Changing an antibody Fv against a DUF721 domain-containing protein

The target was a DUF721 domain-containing protein from Cytophagales: MRKKYEENARSGERSLKSAITEMLNTYNLKRKYDAANVIASWEKLMGKTIANRTGKIFVKKQVLFVEIQSAPLKHELNMSKSKILDIFKREFGEGVVDEVIFM

The starting antibody Fv had heavy (HC) and light (LC) chains, each numbered sequentially: VH: EVQLLESGGGLVQPGGSLRLSCAASGFTFDVHGMSWVRQAPGKGLEWVSSITAVGGRIYYADSVKGRFTISRDNSKNTLYLQMNSLRAEDTAVYYCARDIMKSALLEIAMAVWGQGTTVTVSS VL: QAVLTQPASLSASPGASASLTCTLRSGISVVDKTIYWYQQKPGSPPQYLLRYESDSKKQQGSGVPSRFSGSKDASANAGILLISGLQSEDEADYYCMILQVKYTVFGGGTKLTVL

A model of the two together, with the target as the first chain:
């Protein structure tokens, strides 16, 4: 009886640690999926003209980095960062892209 | 020619249900945000619900949350509004509206409107 | 209280100008907002007129006459629809709208009478 209670207690403790680990793994997979979705959606969201002047795109720590191969376009996009971020929040939800950097 | 045609309105008792449809033609349906907007008799416009173009996120006005469900079927070019637990206050003309998204920098919300379908909730 | 406030009615003479205001609630600044304007005639659905964020970020609806224009009054925290050279067919209800991240909201509308 005492051994069974100790095993149940340790099983409960392992179940809690396992649940926490699964929550962290699910959170990380969701972040990777969301980042990939943003990148894959760039042309649909920004249009063909901007996409044709776009180089590398990647997300790190909820910051979207976008290489823009046109200085005038880069300047225009930088002047519209706040609006672009609001559109991204509306399209993908909060916490996916918190900042955008045009390189 | 871009067209939106609503249907499915009618007379229904309080607590009843209706499903509205909005048939779209003349554009690529799955790349545009869509909205439902209603107008009670003699009143102004009230936003009801939207589904976004790219991310497909869904938003509802507080007055309809939990009772109404927006959806779309891109294979049929049709937007839907399932309305449950209807109340007298839901009596209105219901319009569907389409955004034009040329880019994130040039989004024209509710640029195209249908003719509306009338919902009357009365005992 | 209301997010967008419009006067209920406005009258102006043919040939004159009408300035329709759309005031944002305290705590919501007009400066960074895109203000959308819609016209509705009796028995018809609303029609998109124009959007205005700034002179460099504006767009006129297809077929909308250039006598319709948008602007802002930052000191009044308001968007403005200016209709110059008023014609009788401009008699209609006019709604402003803003698109927020999680919701969309219309003003209460202004009935413009041209007389």
């Amino acid at each position: 009886m005492r051994k069974k209670y100790e095993e149940n207690a340790r099983s409960g403790e392992r179940s809690l640690k396992s649940a926490i680990t699964e929550m962290l793994n699910t959170y990380n997979l969701k972040r990777k999926y969301d980042a990939a979705n943003v990148i894959a959606s760039w042309e649909k969201l920004m249009g063909k003209t901007i996409a044709n002047r776009t180089g590398k795109i990647f997300v790190k720590k909820q910051v979207l980095f976008v290489e823009i191969q046109s200085a005038p376009l880069k300047h225009e996009l930088n002047m519209s960062k706040s609006k672009i971020l609001d559109i991204f929040k509306r399209e993908f939800g909060e916490g996916v892209v918190d900042e955008v950097i045009f390189m | 020619e871009v067209q939106l045609l609503e249907s499915g309105g009618g007379l229904v008792q309080p607590g009843g249900s209706l499903r509205l449809s909005c048939a779209a033609s003349g554009f690529t349906f799955d790349v545009h945000g869509m909205s439902w907007v209603r107008q009670a008799p003699g009143k102004g416009l009230e936003w009801v619900s939207s589904i976004t173009a790219v991310g497909g996120r869904i938003y509802y006005a507080d007055s309809v949350k939990g009772r109404f469900t927006i959806s779309r079927d891109n294979s049929k070019n049709t937007l839907y509004l399932q309305m449950n637990s209807l109340r007298a206050e839901d009596t209105a003309v219901y319009y569907c509206a389409r955004d034009i998204m040329k880019s994130a920098l040039l989004e024209i919300a509710m640029a195209v409107w249908g003719q509306g379908t009338t919902v009357t909730v009365s005992s | 209280q209301a997010v967008l406030t419009q006067p209920a009615s406005l009258s102006a003479s043919p040939g004159a100008s009408a300035s329709l205001t759309c005031t944002l609630r305290s705590g919501i600044s007009v400066v960074d907002k895109t203000i959308y304007w819609y016209q509705q005639k009796p028995g018809s659905p609303p029609q998109y007129l124009l959007r205005y964020e700034s002179d460099s970020k504006k767009q006129q609806g297809s077929g909308v006459p250039s006598r319709f224009s948008g602007s802002k009054d930052a000191s009044a925290n308001a968007g403005i629809l200016l209709i110059s050279g008023l014609q009788s067919e401009d008699e209609a209800d006019y709604y402003c709208m803003i698109l927020q991240v999680k919701y969309t909201v219309f003003g209460g509308g202004t009935k413009l009478t041209v007389l």

All structures and shifts in binding described here came from computation, not from measurement.

The first design combined HC Gly56Asn with LC Tyr103Lys, and predicted binding was far weaker than for the starting Fv, which served as the reference. HC Gly56 had only grazed target Glu91, as LC Tyr103 had target Arg90. The variant could not be placed reliably, and those faint contacts did not explain the loss.

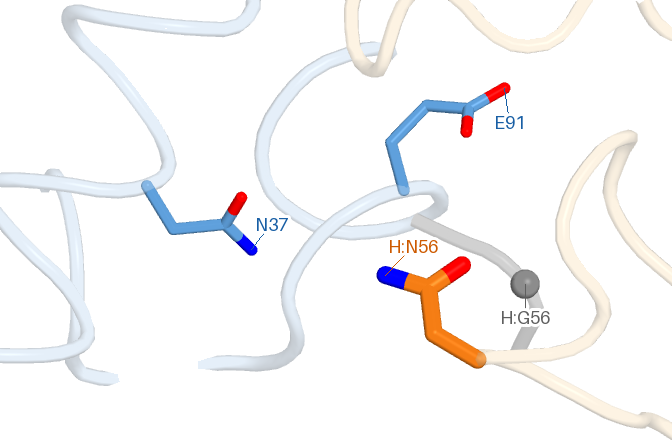
HC Gly56Asn is overlaid on the reference pose near target Asn37 and Glu91, with the old residue gray, the new orange and the target blue. Only one of the repeated predictions is pictured each time, with dashes for its possible hydrogen bonds; the discussion ignores those that don't recur across predictions.

HC Arg57Met with LC Lys102Asn was strongly disfavored by the calculation. HC Arg57 had rested against target Glu91, Phe92 and Gly93, while LC Lys102 had brushed target Arg90 and Glu94. Removing positive charges near glutamates may have been costly, but no dependable structure was available to check this.

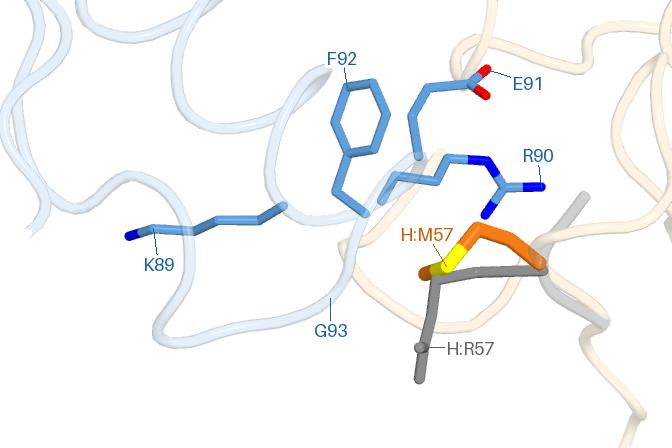
HC Arg57Met is overlaid on the reference pose beside target Glu91, Phe92 and Gly93.

Pairing HC Gly56Arg with HC Arg57Leu was predicted to destabilize the complex greatly. Again the binding geometry was uncertain. An arginine one position earlier apparently could not replace the one lying along target Glu91 to Gly93, or perhaps the loop needed the backbone freedom of glycine.

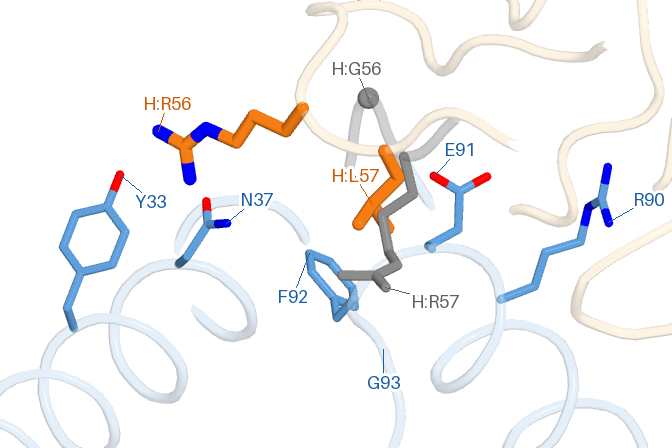
HC Gly56Arg and HC Arg57Leu are overlaid on the reference pose near target Asn37, Glu91 and Phe92.

With LC Thr34Asp and LC Val101Trp, predicted affinity was lower. LC Thr34 had scarcely reached target Lys83, whereas LC Val101 had nestled against target Asp86, Lys89 and Arg90, hydrogen bonding to the last through its backbone. Tryptophan may have been too bulky there, although the variant gave no trustworthy pose.

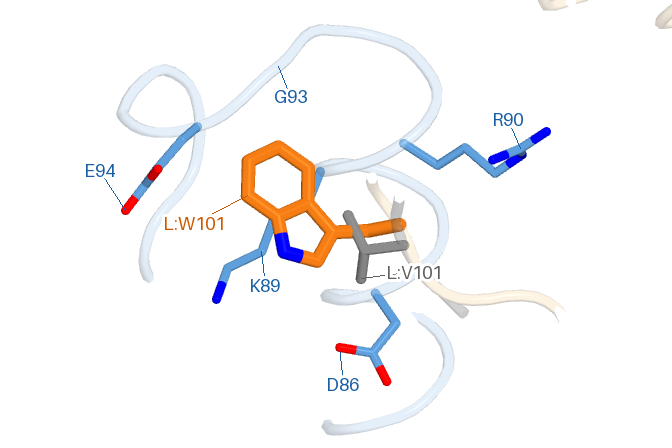
LC Val101Trp is shown with target Asp86, Lys89 and Arg90.

HC Gly55Thr with HC Lys102Arg was predicted to stabilize the complex, and this design became the reference. HC Thr55 kept glycine's backbone hydrogen bond to target Glu91, added bonds to that residue's side chain and backbone, and packed against it and target Phe92. Threonine's hydroxyl and methyl suit such a mixed polar and nonpolar patch. HC Arg102 lay against target Ile87, where the lysine had only skimmed target Gly47. Elsewhere, HC Asp99 gained a salt bridge to target Arg90, and HC Ala104 lost its backbone bond to target Leu45. Neither change could be credited alone.

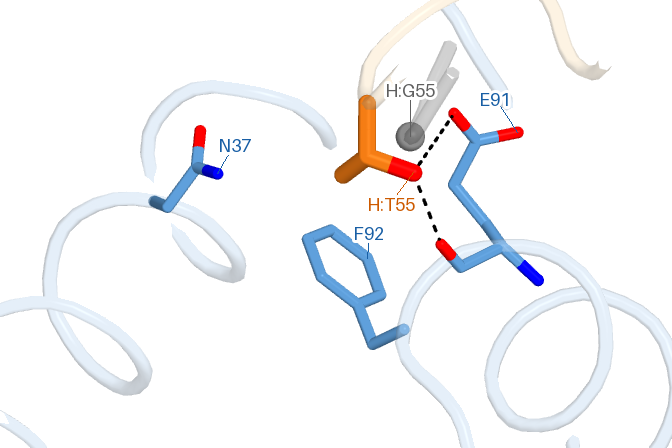
HC Gly55Thr is shown with target Asn37, Glu91 and Phe92.

The next design, HC Val54Thr with HC Tyr59Phe, was expected to hurt badly. The more polar HC Thr54 still reached target Lys44 and Glu91 but lost target Ser41 and Leu45. HC Phe59 stayed against target Arg90 but lacked the hydroxyl that had bonded to its backbone. Either loss could have mattered, and new bonds from HC Arg57 to the target backbone did not compensate.

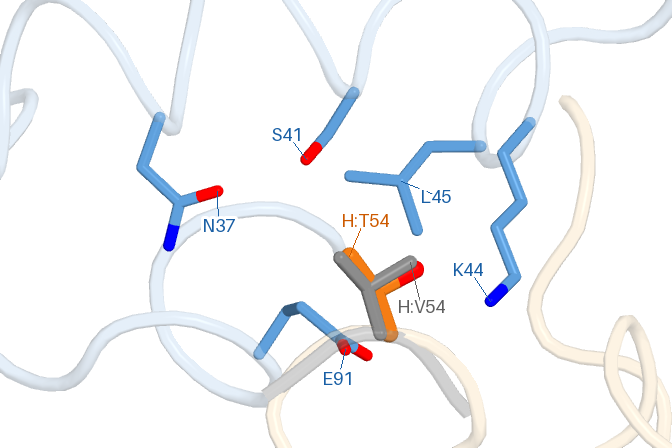
HC Val54Thr appears beside target Ser41, Lys44, Leu45 and Glu91.

For HC Thr55Ser with HC Arg102Lys, predicted binding was weaker. Serine preserved the hydrogen bonds to target Glu91 but no longer packed against it, and lysine gave up the contact with target Ile87. This suggested that close packing mattered alongside hydrogen bonding.

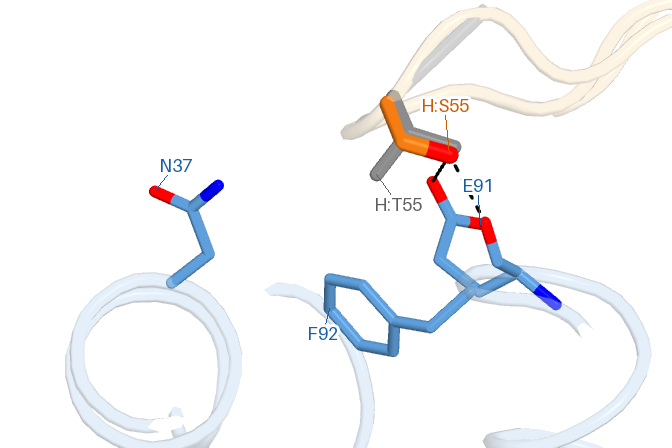
HC Thr55Ser appears beside target Asn37, Glu91 and Phe92.

HC Asp99Met with HC Leu105His was disfavored by the calculation. The aspartate had formed a salt bridge with target Arg90, and the leucine had leaned on target Glu76. Neither replacement held a lasting contact, so both were plausible sources of the loss.

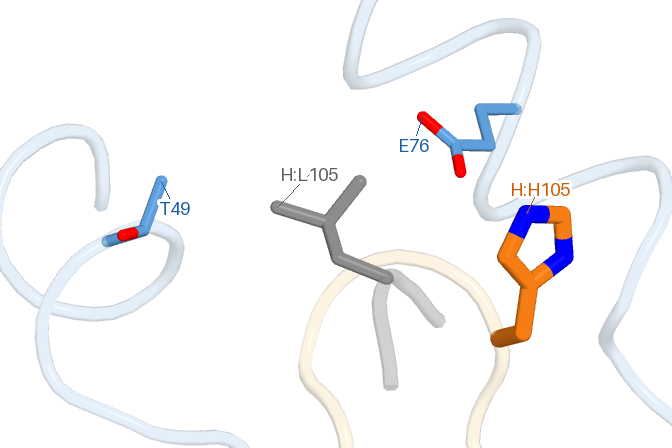
HC Leu105His is drawn with target Thr49 and Glu76.

Combining HC Ser50Met and HC Tyr59Glu made predicted affinity much lower. HC position 50 hardly met target Arg90 with either side chain. HC Glu59 lost both the packing and the hydrogen bond that tyrosine had made with that arginine, and LC Val101 lost its bond to it too. An opposite charge nearby did not guarantee a salt bridge.

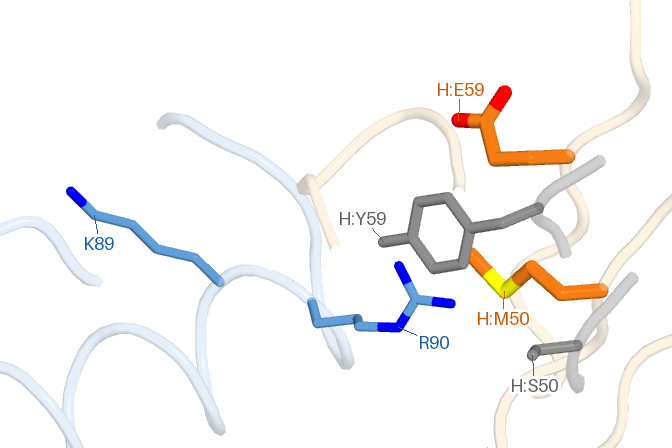
HC Tyr59Glu and HC Ser50Met are drawn with target Lys89 and Arg90.

HC Asp99Glu with HC Met101Lys was expected to help, and both changes were carried into the reference. HC Met101 had made no persistent contact, but the lysine lay against target Leu45 and hydrogen bonded to its backbone, as a long chain tipped with an amine can. HC Ala104 also gained contact with target Met46. These gains may have outweighed the loss of the salt bridge between HC position 99 and target Arg90.

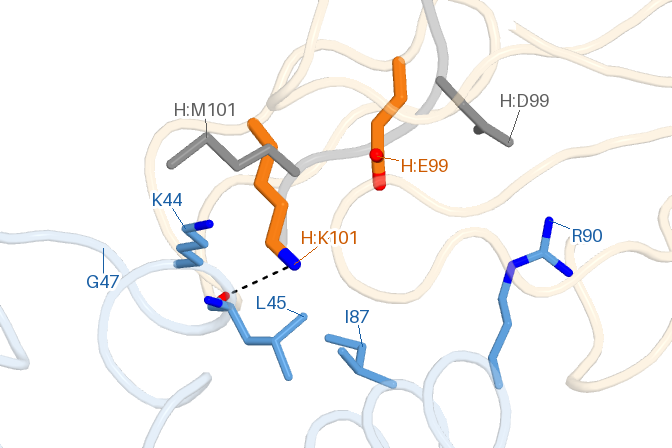
HC Met101Lys and HC Asp99Glu are shown with target Lys44, Leu45 and Arg90.

A design carrying HC Tyr59Ala and HC Leu105Gly was predicted to destabilize the complex severely. Alanine could not reproduce tyrosine's hold on target Arg90, and glycine traded packing against target Glu76 for glancing contacts with target Met46, Ile50 and Ile87. Hydrogen bonds from HC Lys101 and LC Val101 also disappeared, suggesting that trimming large side chains loosened their surroundings.

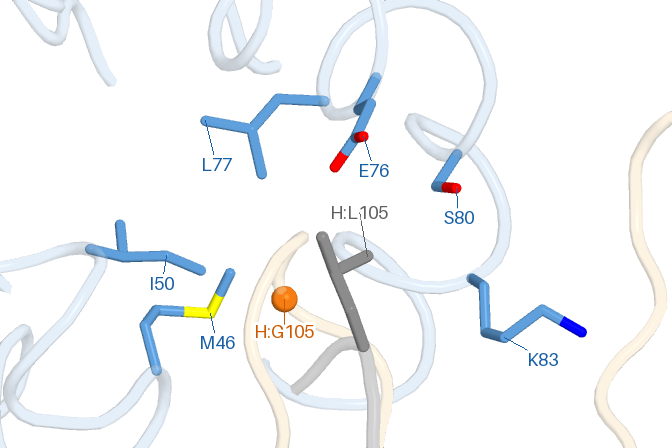
HC Leu105Gly is shown with target Met46, Ile50 and Glu76.

With HC Thr55Glu and LC Val101Tyr, predicted binding was much weaker. HC Glu55 bonded to target Asn37 but held target Glu91 only through packing and its own backbone bond, while bringing like charges together. LC Tyr101 gained a hydrogen bond to target Glu94 and lost contact with target Asp86. The new bonds apparently counted for less than what they displaced.

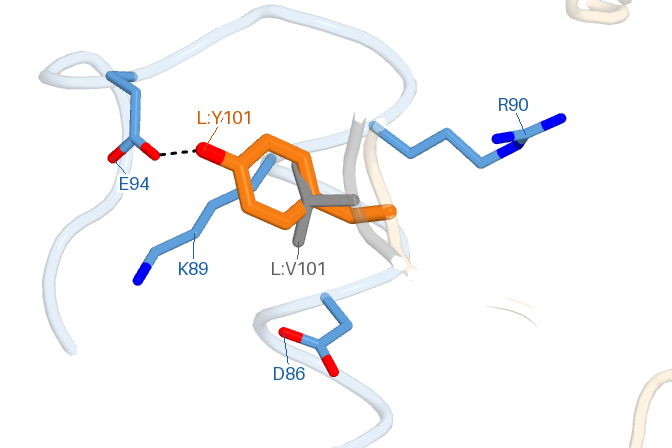
LC Val101Tyr appears beside target Asp86, Lys89, Arg90 and Glu94.

HC Ser103Leu with HC Met110Glu gave higher predicted affinity and became the reference. Serine had merely brushed target Met46, whereas leucine settled against target Ile84, a natural hydrophobic pairing. HC position 110 had no sustained target contact before or after, though an indirect effect remained possible. The binder also shifted: HC Asp30 formed a salt bridge with target Lys44, HC Val31 packed against that lysine, and HC Glu99 paired with target Arg90. Meanwhile, HC Lys101 left target Leu45 and HC Ala104 left target Met46. The benefit may have come from the whole rearrangement.

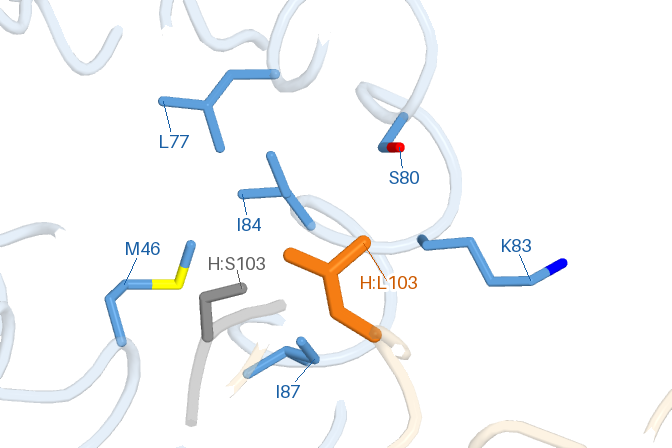
HC Ser103Leu is shown near target Met46, Ile84 and Ile87, with the earlier binder overlaid on the new pose.

HC Thr55Lys with HC Leu103Asn was heavily disfavored by the calculation. Lysine lost the hydrogen bonds that threonine had added to target Glu91, despite its complementary charge. Asparagine left target Ile84 for target Met46 and Ile50, bonding to the methionine's backbone, and the salt bridge from HC Asp30 to target Lys44 broke. Local fit seemed to matter more than charge alone.

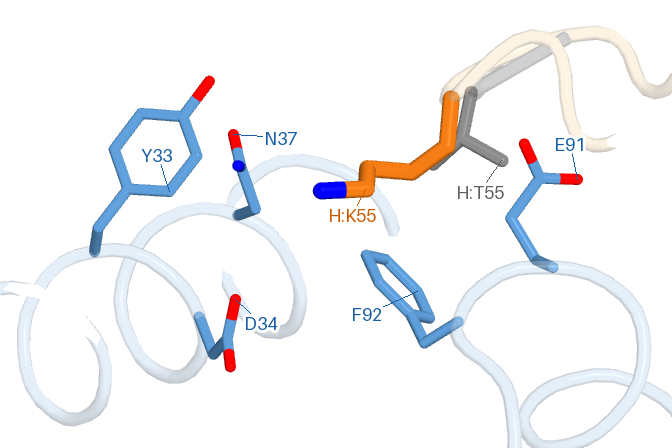
HC Thr55Lys is drawn with target Asp34, Asn37, Glu91 and Phe92.

Together, HC Thr52Ser and HC Leu103Gln were expected to hurt. Serine kept the hydrogen bond to target Glu91 but, lacking threonine's methyl, lost packing against it and target Arg90. Glutamine lay against target Met46 instead of target Ile84, and HC Leu106 lost its contact with that methionine. Reduced nonpolar packing was a likely cause.

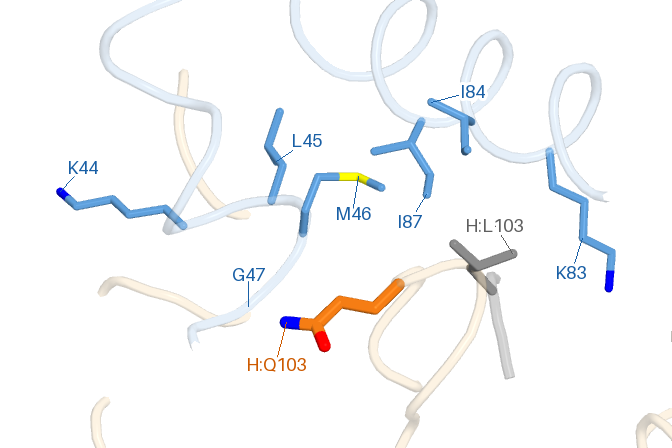
HC Leu103Gln is drawn with target Met46, Ile84 and Ile87.

HC Thr55Ser and HC Arg102Lys were then made again, on the newer reference, and predicted binding was far weaker. Serine retained threonine's contacts this time, while lysine only grazed target Asp86 and Ile87, where arginine had packed against target Ile87 and Arg90 despite the nearby like charge. That hinted at a role for HC Arg102 without isolating it.

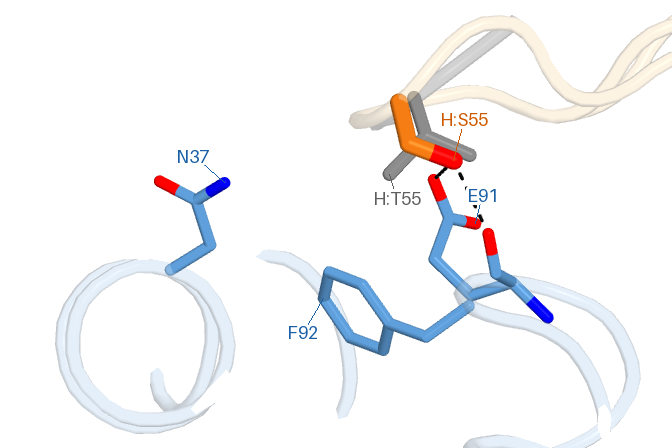
HC Thr55Ser is shown with target Asn37, Glu91 and Phe92.

The best design overall carried HC Gly55Thr, HC Asp99Glu, HC Met101Lys, HC Lys102Arg, HC Ser103Leu and HC Met110Glu, with the LC unchanged. Its predicted affinity was far higher than at the start, and its interface was modelled with confidence.

Its sequence was: VH: EVQLLESGGGLVQPGGSLRLSCAASGFTFDVHGMSWVRQAPGKGLEWVSSITAVTGRIYYADSVKGRFTISRDNSKNTLYLQMNSLRAEDTAVYYCAREIKRLALLEIAEAVWGQGTTVTVSS VL: QAVLTQPASLSASPGASASLTCTLRSGISVVDKTIYWYQQKPGSPPQYLLRYESDSKKQQGSGVPSRFSGSKDASANAGILLISGLQSEDEADYYCMILQVKYTVFGGGTKLTVL

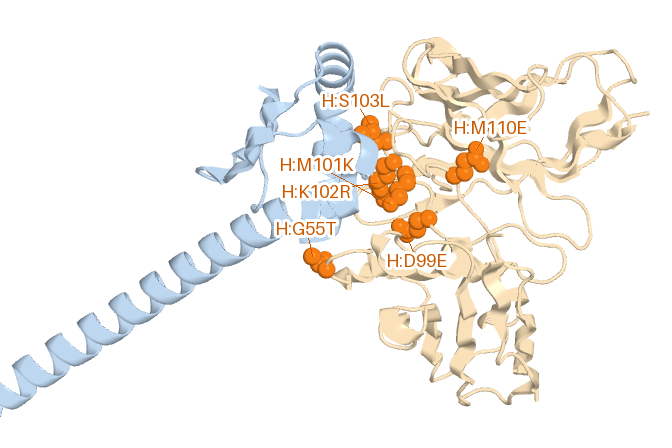
The whole final complex is shown with the target pale blue, the binder pale orange and the side chains that differ from the start as orange spheres.

The predictions favored a binder that closely surrounded target Arg90 and Glu91. Threonines at HC 52 and HC 55 supplied both hydrogen bonds and packing at target Glu91, with nonpolar HC Val54 reaching target Leu45 and HC Arg57 covering target Phe92. Target Arg90 was held by the ring and hydroxyl of HC Tyr59, a compact LC Val101 and an acidic residue at HC 99.

Along the target's helices, the calculation preferred designs with arginine at HC 102 against target Ile87 and leucines at HC 103 and HC 105 against target Ile84, Ile50 and Glu76. HC Asp30 and LC Glu53 paired with target Lys44 and Lys83, respectively, though neither was varied.

Disfavored designs replaced HC Gly56, HC Arg57 or HC Tyr59, put a charge at HC 55, trimmed the threonines to serine, made HC 54 or HC 103 polar, or placed a large aromatic residue at LC 101. Because every change came paired with another, these preferences remained inferences. Overall, the predictions favored side chains that combined snug packing with well-placed hydrogen bonds.